# Swapping side chains on a nanobody against a ketosteroid isomerase-like protein

The target is a ketosteroid isomerase-like protein from Mucilaginibacter.

Target sequence: MTNKEIIAQVIEAFDNSDGATITSHMTDDVEWHMLGDQVYSGIETVKKFFNDNQDMKVTSSLKNHIIADGDTIVVNGEITCTISNGDLCNMYYCDIYELENFRIKKLTSYIVDKKG

Starting nanobody, numbered sequentially along the chain: DVQLVESGGGLVQAGGSLRLSCAASGFTFSDDSMYWGRQAPGKGREWVSGISDDGGNTAYASSVKGRFTISRDNAKNTLYLQMNNLKPEDTALYYCVKFVFEYTGLDIPTVKETYWGQGTQVTVSS

Here is the predicted structure of the unmutated complex.
């Protein structure tokens, strides 16, 4: 069991819009920094984010790179998702995972909307 | 064929204990990391704990750390979860999990396949 294998499971959960699995891999004091948007501090705030966005479904996912160095894993790629109101999201992303004892302590997300 | 068969669930009072077992067959158990997951009624599945192939590394979700202990017996192809100081929020279907990883030219895996059993029910009354 390695940090890479843990993050592989978390990435699979993101692709399946599985907030319960994602948050089960996080520390209680996790921070999720969505750069250009906001910071979600603490596990309950991250859980609320997933509860508030249950209608968002990933419809395609391309992973360009997954790079690991010690407790830091970087994943970049592209996603397409749908929302219940019929809107589409189409994004480039770069996610930086920082782990502590096989759990996510910090996630930093760079998200670029392909539509501008 | 990969088979994972969980047992040891039941009804228990808050503060009580249970020991879950998972009998594994159809693969070389001692070569693989193993995991416990759970699914509460009306909720998504969540990761609970993981253990390396030799038992040397363990990890726990924050909600169970200090209360649950994962272990394995590679001679018996069996995975265990000792659950202490149980709380009503621990009520769930508990299942053991095996992942198959794929390495695509880099030493960074992706999940190719996931196997889990049918699970064993744990119900904690308040």
């Amino acid at each position: 069991m390695t940090n890479k294998e843990i993050i592989a499971q978390v990435i699979e959960a993101f692709d399946n819009s599985d907030g319960a699995t994602i948050t089960s891999h996080m520390t209680d004091d996790v921070e999720w920094h969505m750069l250009g948007d906001q910071v979600y501090s603490g596990i309950e705030t991250v859980k609320k984010f997933f509860n508030d966005n249950q209608d968002m479904k990933v419809t395609s996912s391309l992973k360009n790179h997954i790079i690991a160095d010690g407790d830091t894993i970087v994943v970049n790629g592209e996603i397409t998702c749908t929302i219940s109101n019929g809107d589409l999201c189409n994004m480039y992303y770069c996610d930086i995972y920082e782990l502590e004892n096989f759990r996510i302590k910090k996630l930093t997300s760079y998200i670029v909307d392909k539509k501008g | 064929d990969v088979q994972l068969v969980e047992s040891g669930g039941g009804l228990v009072q808050a503060g009580g204990s249970l020991r879950l077992s998972c009998a594994a067959s159809g693969f070389t158990f001692s070569d693989d990391s193993m995991y416990w997951g759970r699914q509460a009624p009306g909720k998504g599945r969540e990761w609970v704990s993981g253990i390396s192939d030799d038992g040397g590394n363990t990890a726990y979700a924050s909600s169970v750390k200090g209360r649950f202990t994962i272990s394995r017996d590679n001679a018996k192809n069996t995975l265990y979860l000792q659950m202490n100081n149980l709380k009503p929020e621990d009520t769930a279907l508990y299942y053991c999990v095996k992942f198959v990883f794929e390495y695509t030219g880099l030493d960074i895996p992706t999940v190719k396949e996931t196997y889990w059993g049918q699970g064993t029910q744990v119900t904690v009354s308040s």

Every structure and every change in binding described here is predicted by computation, not measured.

1. What happens when the binder's CDR3 loop takes the swap I to F at position 108? Result: predicted binding is stronger, and this candidate becomes the best design so far. Isoleucine rests against target K4, I66 and I67. Phenylalanine keeps the first two and trades I67 for target I7, A8 and I73, so the ring probably covers this largely nonpolar patch better. The gain comes even though binder S62 loses a hydrogen bond to the backbone of target M26.

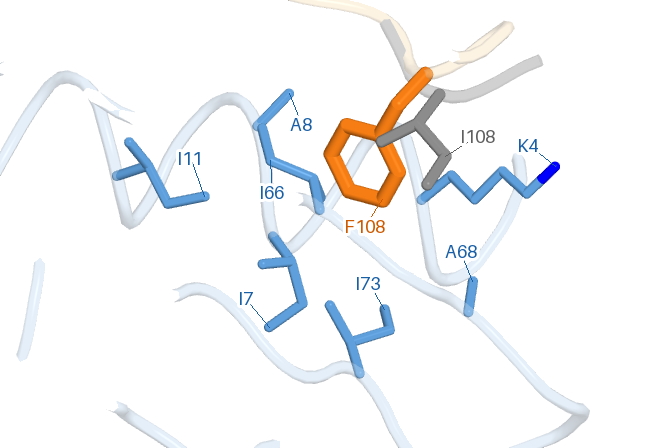
I to F at position 108, with the old side chain gray, the new one orange, and target residues including K4, I7, A8, I66 and I73 blue. Throughout, dashed lines are the polar contacts of just the one model drawn; only those that persist from model to model count as bonds in the text.

2. How does G to D at position 50, in CDR2, fare? Result: the candidate is predicted to bind far more weakly and is set aside. Glycine only grazes target M1, and with aspartate the binder cannot be placed reliably on the target. There may be little room here for a side chain, particularly a charged one that prefers water.

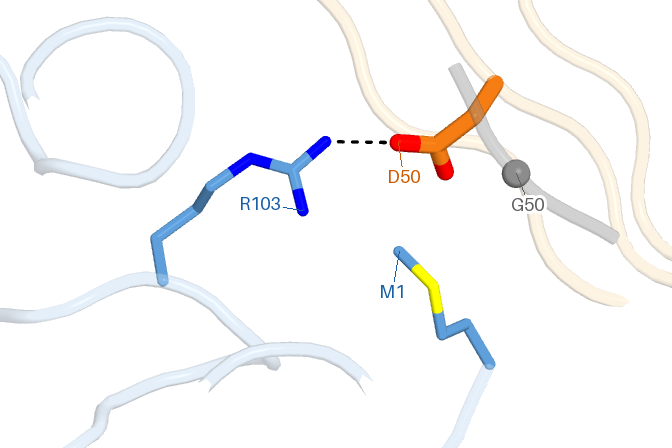
G to D at position 50, with target M1 and R103.

3. What does Y to L at position 35, in CDR1, do? Result: predicted binding is much weaker, so tyrosine stays. It lies against target M1 and Q9 and forms a hydrogen bond with Q9. Leucine is hydrophobic but has neither the ring nor the hydroxyl, which may be why no convincing complex emerges.

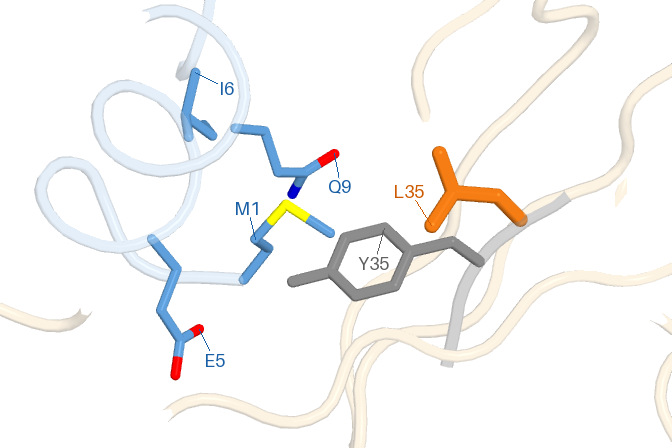
Y to L at position 35, with target M1, E5, I6 and Q9.

4. What about combining S to N at position 33 and Y to E at position 35, both in CDR1, with L to M at position 106 in CDR3? Result: the candidate is far inferior by the score and is dropped. Before the swaps, binder S33 hydrogen-bonds to the backbone of target M1, binder Y35 meets target M1 and Q9, and binder L106 touches target I66. The new arrangement is uncertain. Losing tyrosine is a plausible cause, but the three effects cannot be separated.

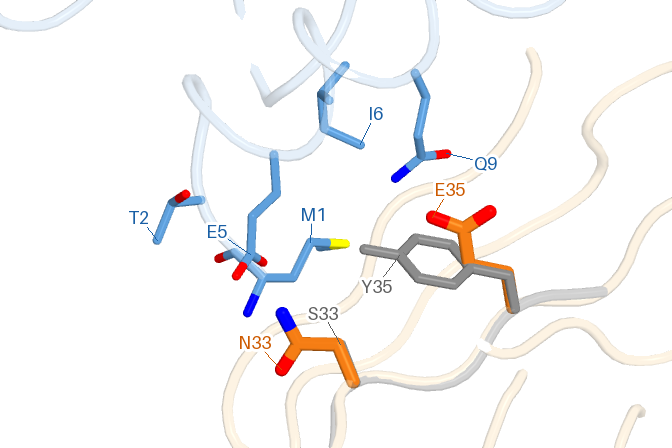
Y to E at position 35 and S to N at position 33, laid onto the earlier design's pose beside target M1, T2 and Q9.

5. How does the binder respond to G to F at position 50 in CDR2, plus F to D at position 99 and V to P at position 111 in CDR3? Result: it is expected to be a much weaker binder, and none of the swaps is kept. In the best design so far, G50 sits near target M1, binder F99 meets target Q9, and binder V111 lies along A8, Q9 and E12 of a target helix. The candidate has no dependable placement. Crowding, a lost ring or a loop constrained by proline could each contribute.

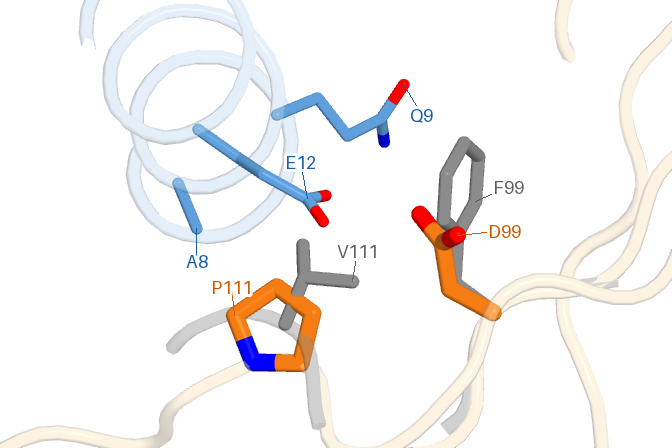
V to P at position 111 and F to D at position 99, laid onto the earlier design's pose beside target A8, Q9 and E12.

6. What comes of N to M at position 57, in CDR2? Result: predicted binding is far weaker, and the swap is discarded. Asparagine sits against the ring of target F102. Methionine often pairs well with aromatic rings, yet here the complex becomes uncertain, perhaps because the longer side chain does not fit.

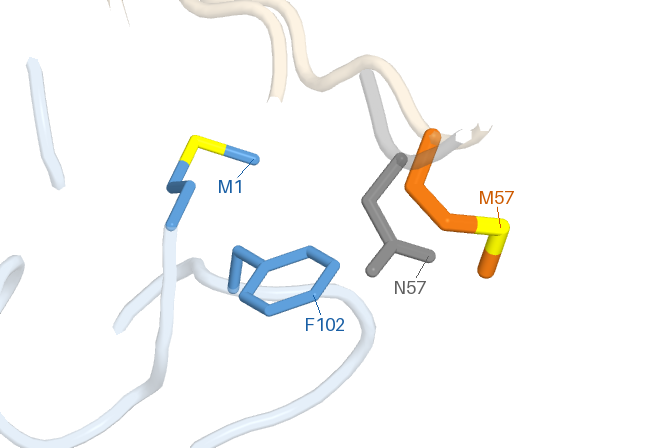
N to M at position 57, laid onto the earlier design's pose beside target M1 and F102.

7. Where does Y to N at position 35, in CDR1, lead? Result: this candidate is predicted to bind much more weakly, and tyrosine is retained. No trustworthy structure shows what asparagine touches. It can form hydrogen bonds, but is probably too short to reproduce tyrosine's bond to target Q9 while also covering target M1.

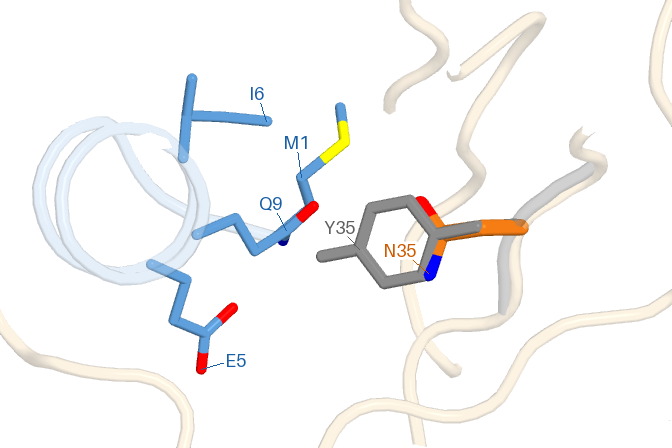
Y to N at position 35, laid onto the earlier design's pose beside target M1, E5, I6 and Q9.

8. What is the effect of F to G at position 108, in CDR3? Result: by the score the candidate is far inferior, so phenylalanine remains. The swap removes the side chain that meets target K4, I7, A8, I66 and I73, and the binder no longer has a clear placement. Lost nonpolar contact is the likely reason, possibly compounded by a more flexible loop.

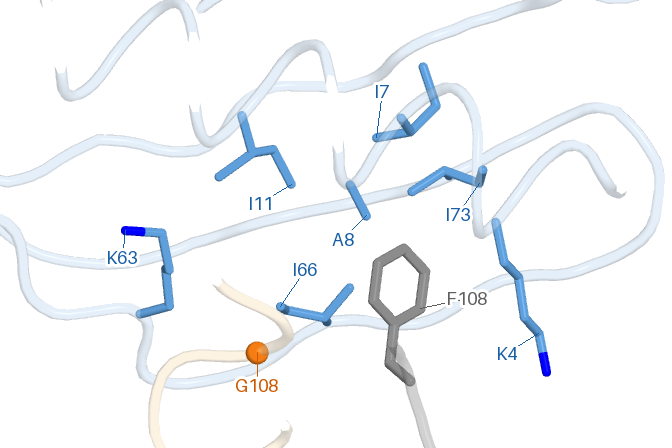
F to G at position 108, laid onto the earlier design's pose beside target K4, I7, A8, I66 and I73.

9. How does L to K at position 106, in CDR3, compare? Result: predicted binding is about the same, and the best design so far stands. Leucine touches target I66, whereas lysine finds no consistent partner, and binder F108 also loses contact with target I7. Neither loss seems to matter much, and lysine's charge may simply remain in water.

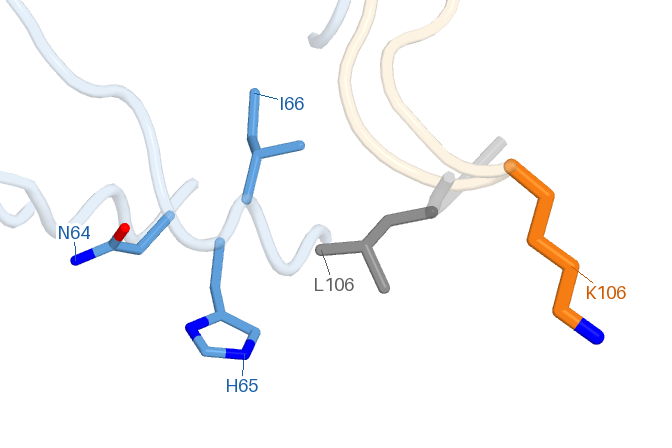
L to K at position 106, with target N64, H65 and I66.

10. What follows from one swap in each CDR: Y to P at position 35, S to I at position 52 and T to R at position 110? Result: the candidate is expected to be a far weaker binder and goes no further. Binder S52 only brushes target M1, as binder T110 does target A8, while binder Y35 is well engaged with target M1 and Q9. The new contacts cannot be read reliably. Proline removes the aromatic ring and may distort the backbone, though the two bulkier replacements could also contribute.

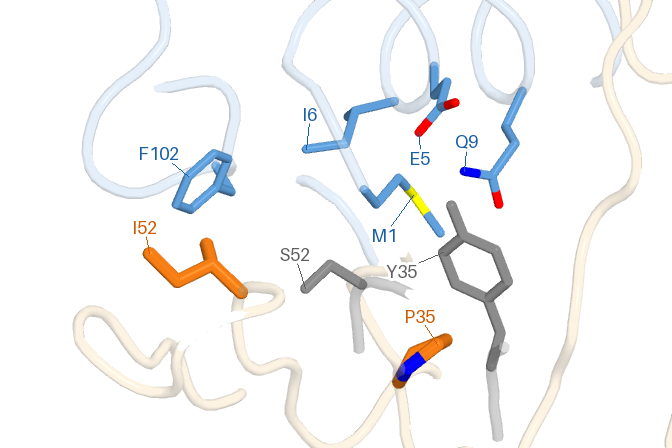
Y to P at position 35 and S to I at position 52, with target M1, Q9 and F102.

11. What happens with F to L at position 108, in CDR3? Result: much weaker binding is predicted, and the swap is rejected. Phenylalanine's fit among target I7, A8, I66 and I73 gives way to an uncertain complex. Hydrophobicity alone appears insufficient. Isoleucine supports a defined interface in the starting design, so shape may matter, but the contacts do not explain why leucine fares so poorly.

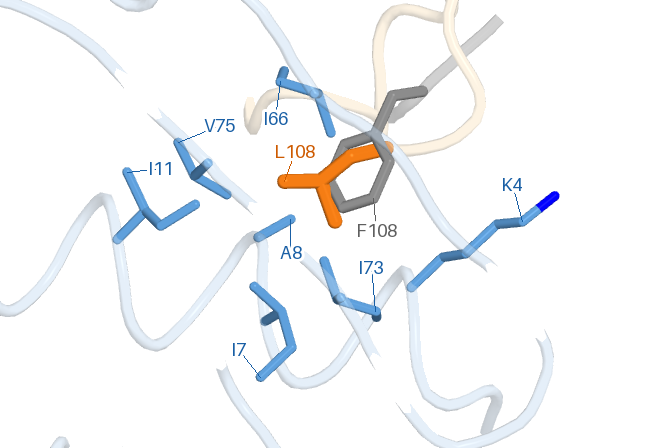
F to L at position 108, with target K4, I7, A8, I66 and I73.

12. How does F to N at position 101, in CDR3, turn out? Result: the candidate is far inferior by the score and is left behind. Phenylalanine lies over E5 and A8 on the target's first helix. A small polar amide probably cannot cover that surface as the ring does, though there is no dependable new structure to confirm this.

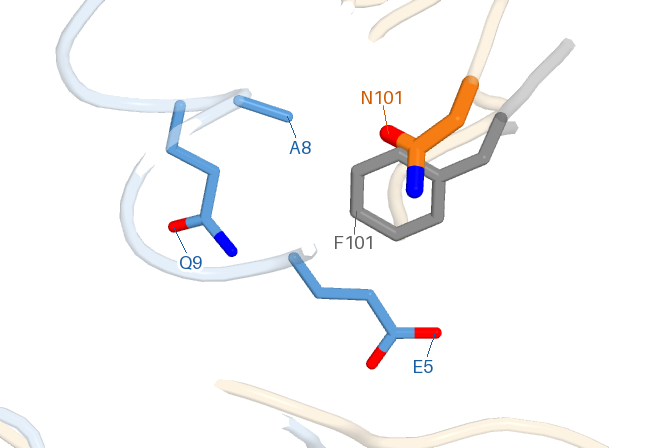
F to N at position 101, laid onto the earlier design's pose beside target E5, A8 and Q9.

13. What does N to T at position 57, in CDR2, do? Result: the candidate is predicted to bind more tightly and becomes the best design so far, carrying T57 alongside F108. Both asparagine and threonine rest against target F102, so the contacts alone do not explain the gain. Threonine may offer that ring a methyl group while staying compact, which would also fit the outcome for the longer methionine.

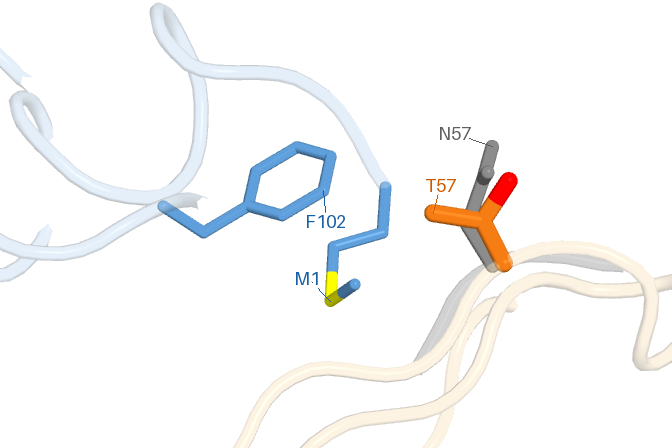
N to T at position 57, with target M1 and F102.

14. What about three adjacent CDR3 swaps: T to I at position 104, G to N at position 105 and L to D at position 106? Result: predicted binding is stronger, and all three join the best design so far. Position 104 gains a faint contact with target K63, position 105 still has no regular partner, and position 106 gives up target I66. Nearby, binder D107 gains a salt bridge to target K4, while binder F108 leaves that lysine and picks up target I11 and K63. Contacts also disappear between binder E46 and target S24, and between binder A59 and target M1. The benefit may come from resettling the loop, but no single swap can take the credit.

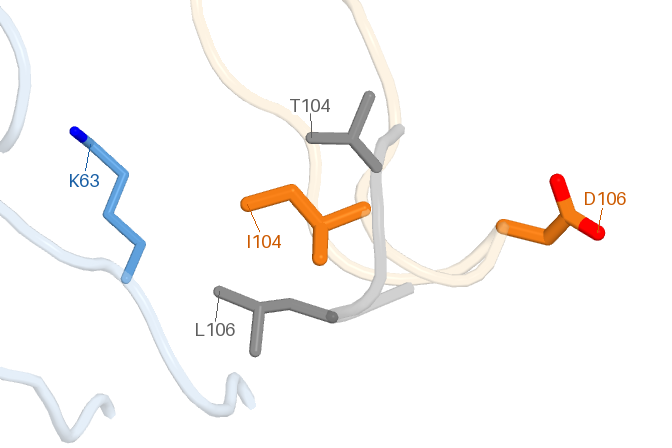
L to D at position 106 and T to I at position 104, with the old binder laid onto the new pose beside target K63.

15. How does the binder fare with Y to E at position 35, S to Q at position 52 and F to W at position 108, one in each CDR? Result: it is predicted to bind far more weakly, and the swaps are not adopted. Beforehand, binder Y35 engages target M1 and Q9, binder S52 skims target M1, and binder F108 nestles among target I11, K63, N64, H65, I66 and V75. Afterward, the placement is unclear. Tryptophan may be too large, but losing tyrosine could be enough by itself.

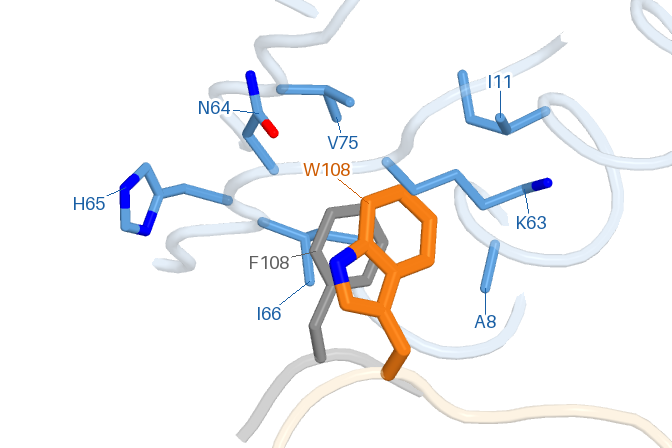
F to W at position 108, with target I11, K63, N64, H65, I66 and V75.

The overall best is candidate 14, which differs from the start by carrying T57, I104, N105, D106 and F108. It is expected to be a much stronger binder than the starting nanobody, and its interface is predicted with confidence.

Final sequence: DVQLVESGGGLVQAGGSLRLSCAASGFTFSDDSMYWGRQAPGKGREWVSGISDDGGTTAYASSVKGRFTISRDNAKNTLYLQMNNLKPEDTALYYCVKFVFEYINDDFPTVKETYWGQGTQVTVSS

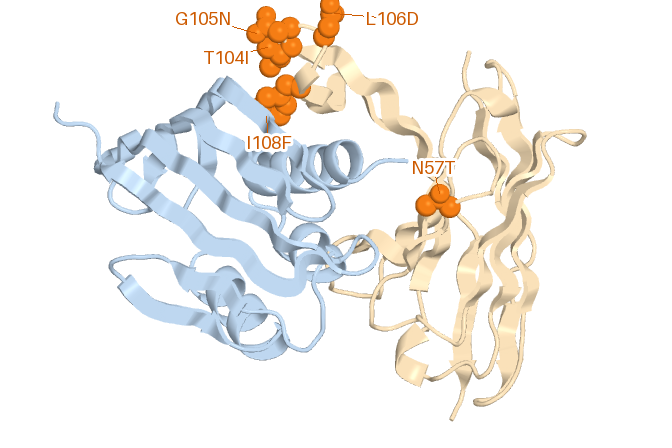
The whole final complex, with the target pale blue, the binder pale orange and the side chains that differ from the start as orange spheres.

For this target, the predictions favor aromatic side chains along the first helix and the nonpolar patch beside it. Phenylalanine is the best residue tried at binder position 108, where it meets target I11, I66 and V75. Tyrosine at binder position 35 combines contact with target M1 and a hydrogen bond to target Q9. Binder F99, F101, P109 and V111 cover the helix between target K4 and E12, and compact threonine is preferred at binder position 57, beside target F102.

Polar contacts complete the modelled interface, though none of these is tested alone. Binder D107 forms a salt bridge with target K4, binder S33 and Y103 hydrogen-bond to target M1 and E5 respectively, and the binder's framework residues R45, W47 and S62 bond to target T21, S24, M26 and R103. Binder positions 104 to 106 tolerate change, including either charge at 106. The predictions argue against replacing binder Y35, and against aspartate at binder position 50, methionine at 57, asparagine at 101, and glycine or leucine at 108.